Mutating a minibinder against an agglutinin C-terminal domain-containing protein

The surface that this binder covers has two neighbouring parts: a helical face bearing hydrophobic side chains and lysines, and a stretch of strand and loop offering a phenylalanine, several acidic side chains and exposed backbone. Both belong to the target, an agglutinin C-terminal domain-containing protein from metagenomes, whose sequence here may be just one domain of the whole.

Target sequence: MGLIELSAMLQPLGLERAYLWDYNYWFISLIDWGKVLKDVCFGMPKYTVDKFDCENFAMLVSARVSERYHINTCGIAIGQSPMGEHGYNLLVTETNLIYFEPQTGEFISVDDGSYKAHTVLFG

Starting minibinder, 89 residues: MKDYEKEIEKYKKSKDEEVRKRASQLERVYNFVKKKGLTKNEALPFEAIIAQAEVWMEDAPPEAKKEFSELKDLAMEIKKDFEEEKKRQ

Backbone model:
């Protein structure tokens, strides 16, 4: 998927900011995201206020996916959540976007309403 | 359509932590869709739960594997019921 195609998929989210660092984006199926993220989230550091928090979880997940699988479509998302301002992930499949909450290991619909990103980073 | 709340509640009391998480996720999606109706991507909330249950089921111990399989089937059933309800509207 190219940069233009990903930008078009992101348009309905109404983002304030989108940082797309690559020209080509490699997506996988939803089932494969489940497998990848189960692997990547194993052995994560303990949550520590102001040292390893929600943004750090999201950054580490994105980096591990890139390092281990060479997939650049596990983005970092920042925005609204049930816990207030929060960092999580935004995943790309061929046809869909889905949030991932690394602290609970849950996929969350972008239409959920309780999660709503204002900023995303891919690449 | 059928009320699934008690069926989901069974799995929220599982001994397996990941079974409990998938059950709580299914409850949240069920209540959301029941209140608002199916979203623009009608299948996606349930497809997400089905995918995660299938992934966790693969190497789960036998009791938990059974529970993940049952949750997967339950999510498919609930999805089907909402899809049929939408067609009648």
């Amino acid at each position: 998927m190219g940069l233009i195609e990903l930008s078009a998929m992101l348009q309905p989210l109404g983002l304030e900011r989108a940082y797309l660092w690559d020209y080509n984006y490699w997506f996988i199926s939803l089932i494969d995201w489940g497998k990848v993220l189960k692997d990547v989230c194993f052995g994560m550091p303990k949550y520590t206020v102001d040292k390893f928090d929600c943004e750090n979880f999201a950054m580490l997940v994105s980096a591990r996916v890139s390092e281990r699988y060479h997939i650049n479509t596990c983005g970092i998302a920042i925005g609204q959540s049930p816990m207030g301002e929060h960092g999580y992930n935004l995943l790309v499949t061929e046809t869909n976007l889905i949030y991932f909450e690394p602290q609970t290991g849950e996929f969350i619909s972008v239409d959920d309403g309780s999660y709503k990103a204002h900023t995303v980073l891919f690449g | 359509m059928k009320d699934y709340e008690k069926e989901i509640e069974k799995y929220k009391k599982s001994k397996d932590e990941e079974v409990r998480k998938r059950a709580s996720q299914l409850e949240r999606v069920y209540n959301f869709v029941k209140k608002k109706g199916l979203t623009k991507n009608e299948a996606l909330p349930f497809e997400a739960i089905i995918a995660q249950a299938e992934v966790w089921m693969e190497d789960a111990p036998p009791e938990a594997k059974k529970e993940f399989s049952e949750l997967k089937d339950l999510a498919m059933e609930i999805k089907k019921d909402f899809e049929e309800e939408k067609k009648r509207q």

All structures and binding outcomes described here are computed predictions, not measurements.

The starting binder meets the target with two helices. From helix 2, R28 forms a salt bridge with target E106, while Q25 rests against that glutamate and hydrogen bonds to the backbone of target F107. From helix 3, L44 lies against target N96 and I98, A48 and Q52 meet target F107, and A51, E54, V55 and W56 line the target's helical face, where binder D59 pairs with target K38. Each mutant is made from the best design so far, called the parent, and compared with it.

1. True or false: would R28->Y impair recognition of the target? True, recognition is predicted to suffer greatly. In the parent, R28 on helix 2 pairs its positive charge with target E106. With tyrosine there, the binder can no longer be placed reliably on the target. A neutral aromatic ring cannot form a salt bridge, which is the likely reason. The starting design remains the parent.

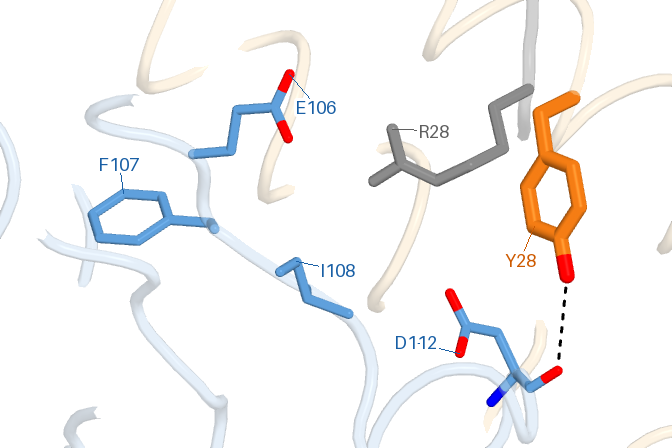
R28->Y near target E106, F107, I108 and D112, with the old side chain in gray, the new one in orange and target residues in blue. In every panel, a dashed line is a polar contact in that particular model; a bond that most other predictions lack is treated as absent in the text.

2. How does the R22->H mutant compare with the parent in affinity? Its predicted affinity falls far short. R22, also on helix 2, only grazes target T104, G105 and E106, yet the mutant has no dependable bound arrangement. Such light contacts do not readily explain so large a loss. Histidine is shorter and mostly uncharged, so arginine's reach or its charge near target E106 may matter. R22 stays.

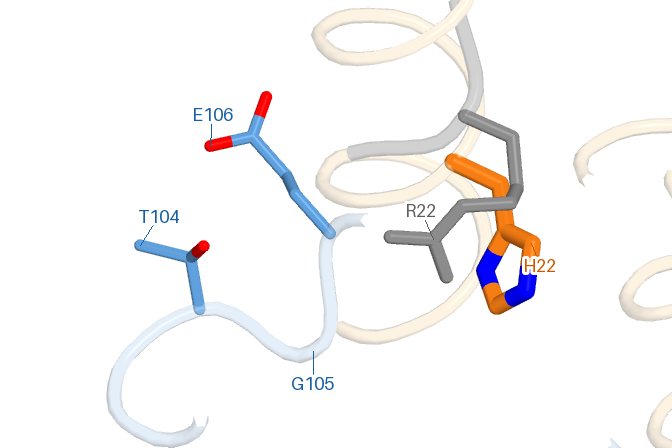
R22->H beside target T104, G105 and E106.

3. Say we put R28->N/F32->Y/D59->W into the binder: gain, loss or no real change in binding? A large predicted loss. In the parent, R28 on helix 2 and D59 on helix 3 form salt bridges with target E106 and K38 respectively, and F32 on helix 2 brushes target D111 and D112. The mutant's placement is too uncertain to show new contacts. Removing two charge pairs at once is a plausible cause, though no single mutation can be blamed. None is kept.

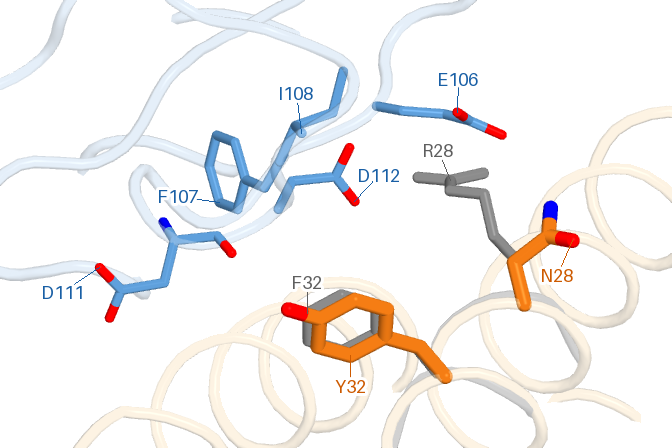
R28->N and F32->Y, with the mutant laid onto the parent's pose, near target E106, F107, I108, D111 and D112.

4. Does the D59->R mutant hold the target more tightly? Seemingly not; its modelled grip loosens sharply. The mutation reverses the charge of the helix 3 residue that pairs with target K38, and no convincing complex emerges. An attraction has probably become a repulsion between two positive side chains. The parent keeps D59.

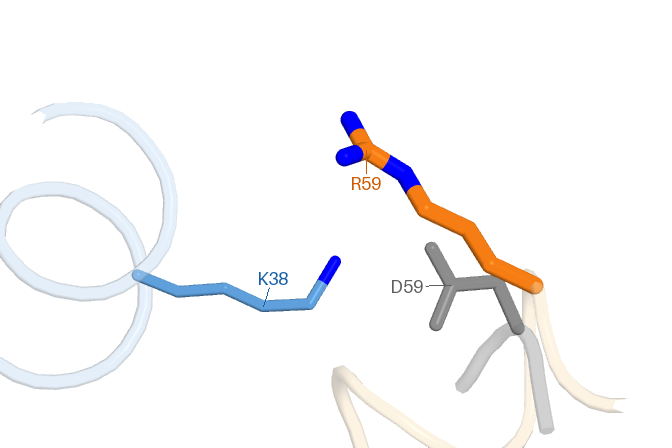
D59->R beside target K38.

5. Briefly, what does F32->R do to binding? It improves predicted binding. Where phenylalanine on helix 2 only skims target D111 and D112, arginine hydrogen bonds to the backbone of both, lies against D112 and forms a salt bridge with it. A long, positive hydrogen bond donor appears well matched to this acidic loop. Elsewhere, binder R22 gains a hydrogen bond to the backbone of target T104, and binder E42 and the backbone of binder N41 gain hydrogen bonds to target S109, although L44 loses contact with target I98. This mutant becomes the parent.

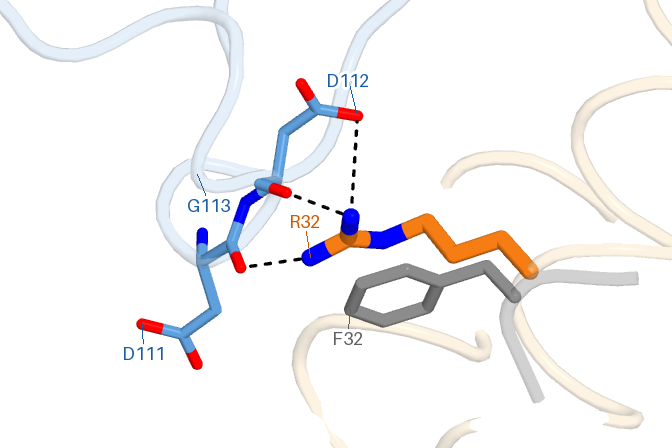
F32->R beside target D111, D112 and G113.

6. True or false: would K36->Y/E54->R impair recognition of the target? True, and the computed impairment is large. K36 on helix 2 has a faint contact with target D112, whereas tyrosine finds no lasting partner. On helix 3, R54 rests against target I31 just as E54 does. Binder L44 regains target I98, but R32 loses its salt bridge with target D112. A weaker hold on the acidic loop may explain the result, though the effects of the two mutations cannot be separated. Both are dropped.

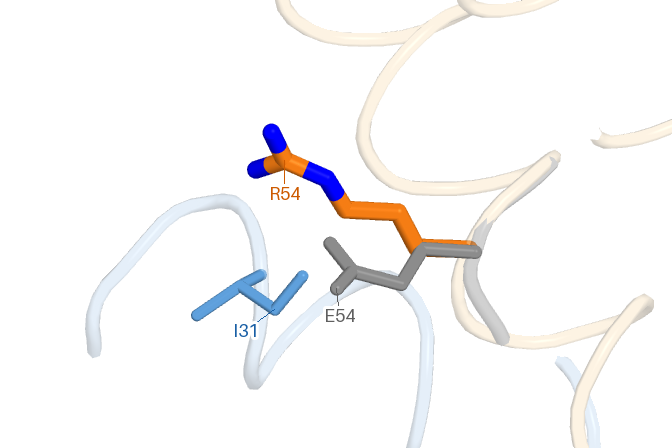
E54->R beside target I31.

7. How does the affinity of K36->I/E47->I/D59->P compare with the parent's? It is predicted to fall well below it. On helix 2, I36 loses the lysine's light contact with target D112. On helix 3, I47 settles against target L30, which E47 hardly reaches, but P59 trades the salt bridge with target K38 for a glancing contact. The binder shifts, V55 loses its packing against target G34 and its backbone hydrogen bond to target K38, and the backbone of N41 lets go of target S109. Proline lacks a charge and tends to disturb helices, so it is a reasonable suspect, but it is not tested alone. The parent stands.

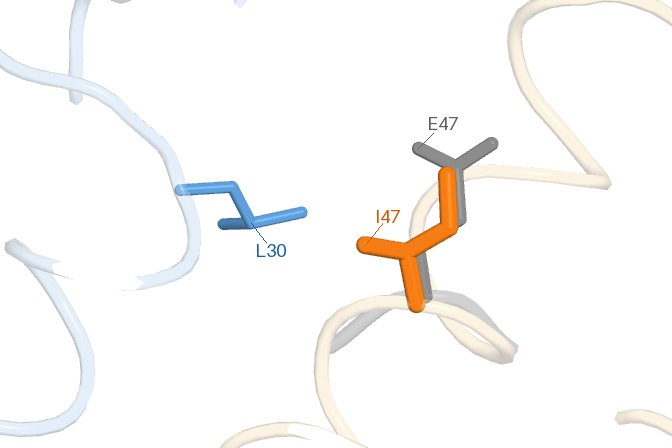
E47->I beside target L30.

8. Suppose the binder carries E42->G/Q52->M/E54->D: does binding gain, lose or stay the same? The prediction is a loss. All three positions are on helix 3. Glycine at 42 removes a negative charge close to target D111, but also the hydrogen bond to target S109. M52 lies against target G34, giving up glutamine's hydrogen bond to the backbone of target G105 and its packing against target F107. The shorter D54 no longer holds contact with target I31. Binder Q25 gains a hydrogen bond to target G105, and binder T39 and K40 gain bonds to target D111, while R22 loses its bonds to target T104 and G105, and R32 its bond to target D111. The new contacts apparently do not repay the lost ones, and the mutations are discarded.

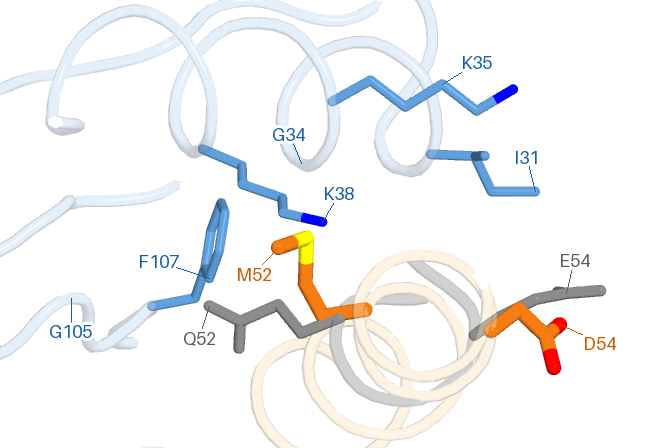
Q52->M and E54->D among target I31, G34, K35, K38, G105 and F107.

9. Does the R28->K mutant grip the target more firmly? Seemingly yes; its predicted binding is stronger. Lysine keeps the salt bridge from helix 2 to target E106, so the contacts do not explain the gain. Its slimmer tip may simply fit better. Taken with the tyrosine in mutant 1, this suggests that position 28 needs a positive charge, which need not come from arginine. K28 joins R32 in the parent.

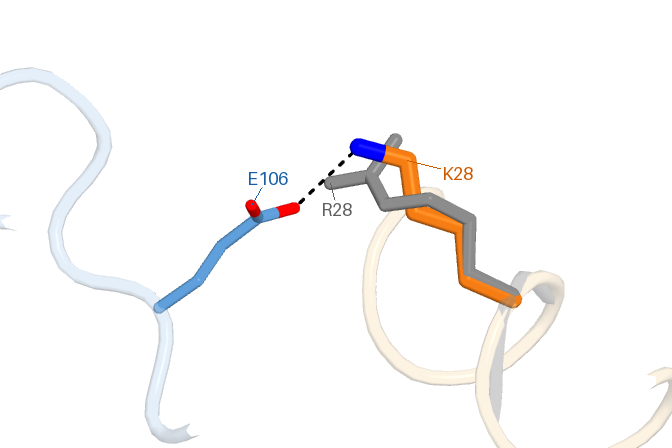
R28->K beside target E106.

10. In short, how does K36->R/W56->F/E67->D affect binding? It is predicted to improve it. K36 on helix 2 merely brushes target D111 and D112, while R36 hydrogen bonds to the backbone of both. F56 on helix 3 leans against target K38 as the tryptophan does, and position 67 on helix 4 has no stable target contact before or after. Arginine offers more hydrogen bond donors than lysine and makes the most visible difference, but the gain can only be assigned to the three mutations together. All three pass into the new parent.

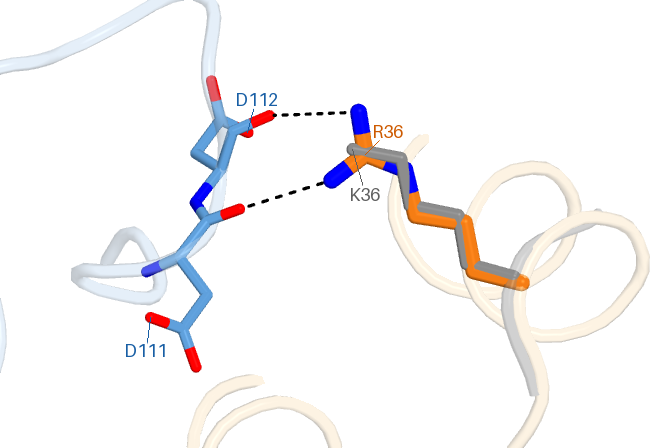
K36->R beside target D111 and D112.

11. True or false: would R22->Y impair recognition of the target? True, modelled recognition is severely impaired. In this parent, R22 on helix 2 hydrogen bonds to the backbone of target T104 and G105. With tyrosine, no trustworthy binding position is found. Both ring side chains tried here fare badly, which suggests that this stretch of target backbone favors arginine's flexible reach and multiple donors. The parent retains R22.

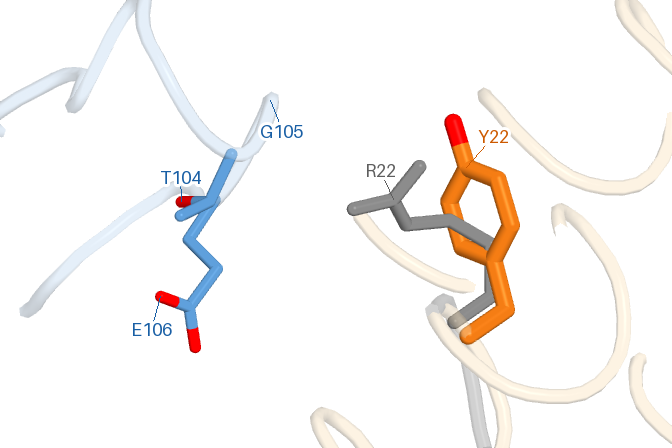
R22->Y beside target T104, G105 and E106.

12. Where does the R32->S mutant stand against the parent in affinity? Far behind, by prediction. R32 on helix 2 engages target D112 through a salt bridge, close packing and a hydrogen bond to its backbone. Serine keeps none of these, presumably because it is uncharged and too short to reach the loop. This agrees with mutant 5, and R32 stays.

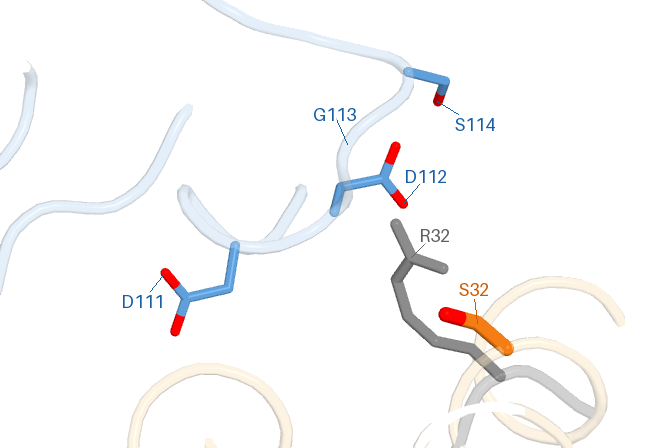
R32->S near target D111, D112, G113 and S114.

13. Say we introduce Q25->R: gain, loss or no real change in binding? A large computed loss. Q25 on helix 2 lies against target E106 and hydrogen bonds to the backbone of target F107. Arginine still meets target E106, but also presses against target G105 and bonds instead to the backbone of T104 and G105. The backbone of binder N41 loses its hydrogen bond to target S109. Since R22 already uses the same two target residues, a second bulky positive side chain may crowd the site, though the contacts alone do not establish this. The mutation is not kept.

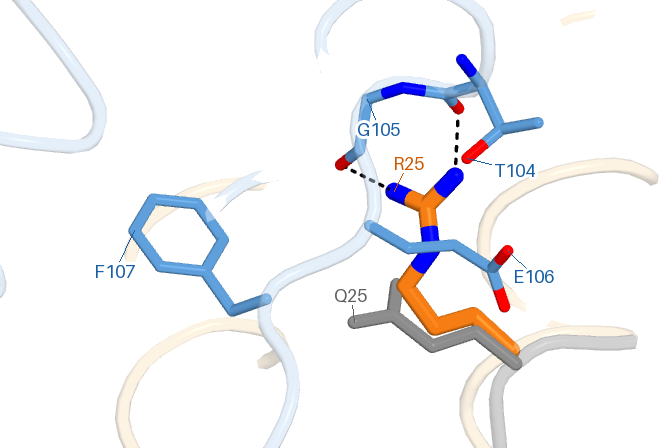
Q25->R beside target T104, G105, E106 and F107.

14. Does the L44->T mutant hold on to the target more tightly? Seemingly not; its grip is expected to loosen. L44 on helix 3 rests against target N96. Threonine keeps that contact, adds a hydrogen bond to it and also meets target L30 and I98, while binder K40 picks up target T95 and binder E54 meets target I31. These added contacts do not account for a loss. Threonine is less hydrophobic than leucine and less comfortable in a helix, and either property could outweigh them. L44 is retained.

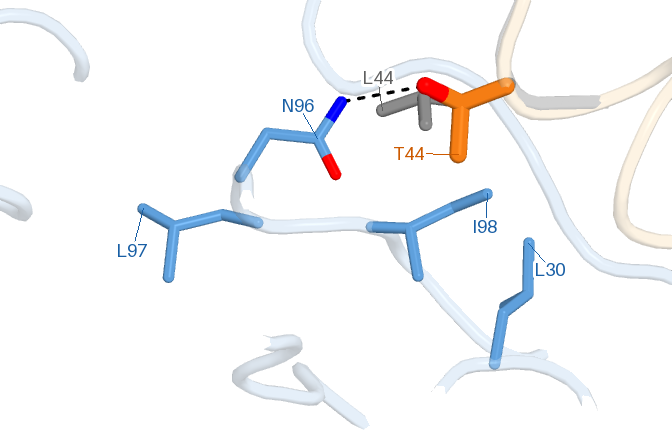
L44->T among target L30, N96, L97 and I98.

15. Briefly, what does E47->K do to binding? It impairs predicted binding. Glutamate and lysine at this helix 3 position both only graze target L30, so direct contacts offer no explanation. The charge reversal might act at longer range or within the binder itself. The parent is unchanged.

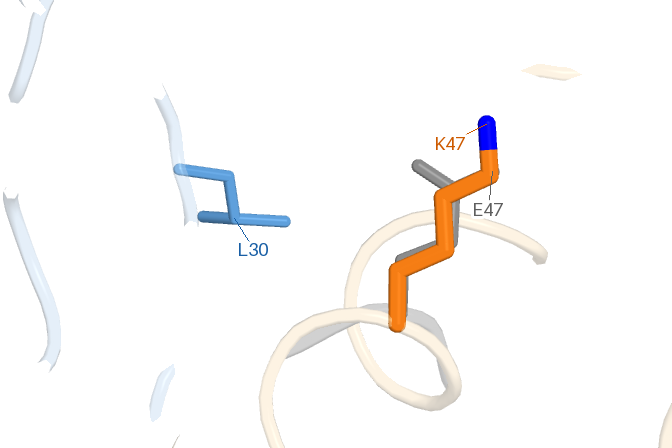
E47->K near target L30.

16. True or false: would K21->L/Q25->N impair recognition of the target? False; recognition is predicted to improve. Both positions lie on helix 2. L21, like the lysine, scarcely reaches target T104. N25 stays against target E106 but lacks glutamine's hydrogen bond to the backbone of target F107. Binder R22 now also nestles against target G105, while the backbone of N41 loses its bond to target S109. Mutant 13 loses the same two hydrogen bonds, so its decline more likely reflects arginine's bulk or charge. Less bulk or less positive charge around R22 may help here, but neither mutation is tested alone. Both are kept.

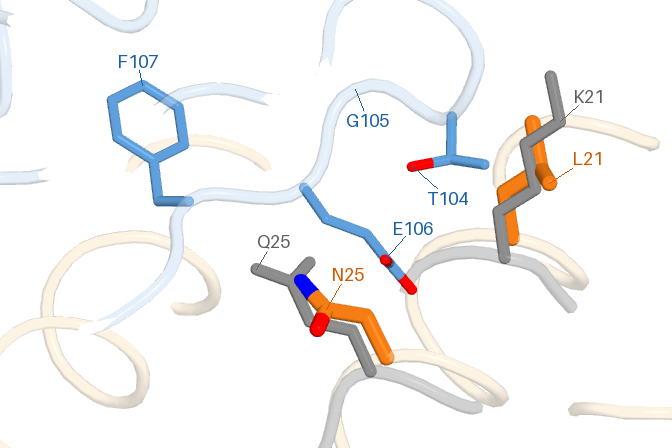
Q25->N and K21->L near target T104, G105, E106 and F107.

Mutant 16 is the best design overall, and its predicted binding is far better than that of the starting design. It carries K21->L/Q25->N/R28->K/F32->R/K36->R/W56->F/E67->D, and its interface is modelled with confidence.

Final sequence: MKDYEKEIEKYKKSKDEEVRLRASNLEKVYNRVKKRGLTKNEALPFEAIIAQAEVFMEDAPPEAKKDFSELKDLAMEIKKDFEEEKKRQ

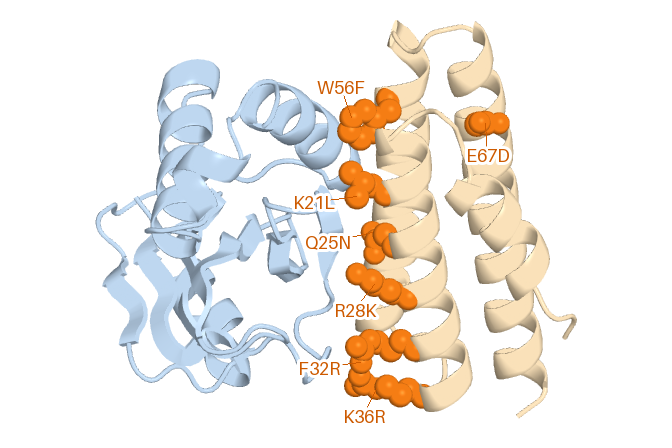
The whole final complex, with the target in pale blue, the binder in pale orange and the side chains that differ from the start as orange spheres.

Against this target, the predictions favor a row of long, positive side chains along binder helix 2. Arginine at 22 bonds to the backbone of target T104 and G105, position 28 pairs with target E106 and does better with lysine than arginine, and arginine at 32 holds target D112. Arginine at 36 adds bonds to the same acidic loop, and a compact, neutral amide suits position 25, although R36 and N25 are each supported only in combination with other mutations.

On helix 3, the favored design keeps leucine at 44 against target N96, small alanines at 48 and 51 against target L30, I31 and F107, and valine at 55 against target G34, K35 and K38. Binder E42 and Q52 supply hydrogen bonds to target S109 and G105, while an aromatic ring at 56 and aspartate at 59 both meet target K38.

The predictions disfavor rings at binder positions 22 and 28, a short side chain at 32, arginine at 25, threonine at 44 and charge reversal at 47 or 59. Every mutant that gives up D59 fares much worse. Positive charge thus appears to help at particular positions, where it can reach an acidic side chain or unclaimed backbone on the target, and extra contacts alone do not guarantee better predicted binding.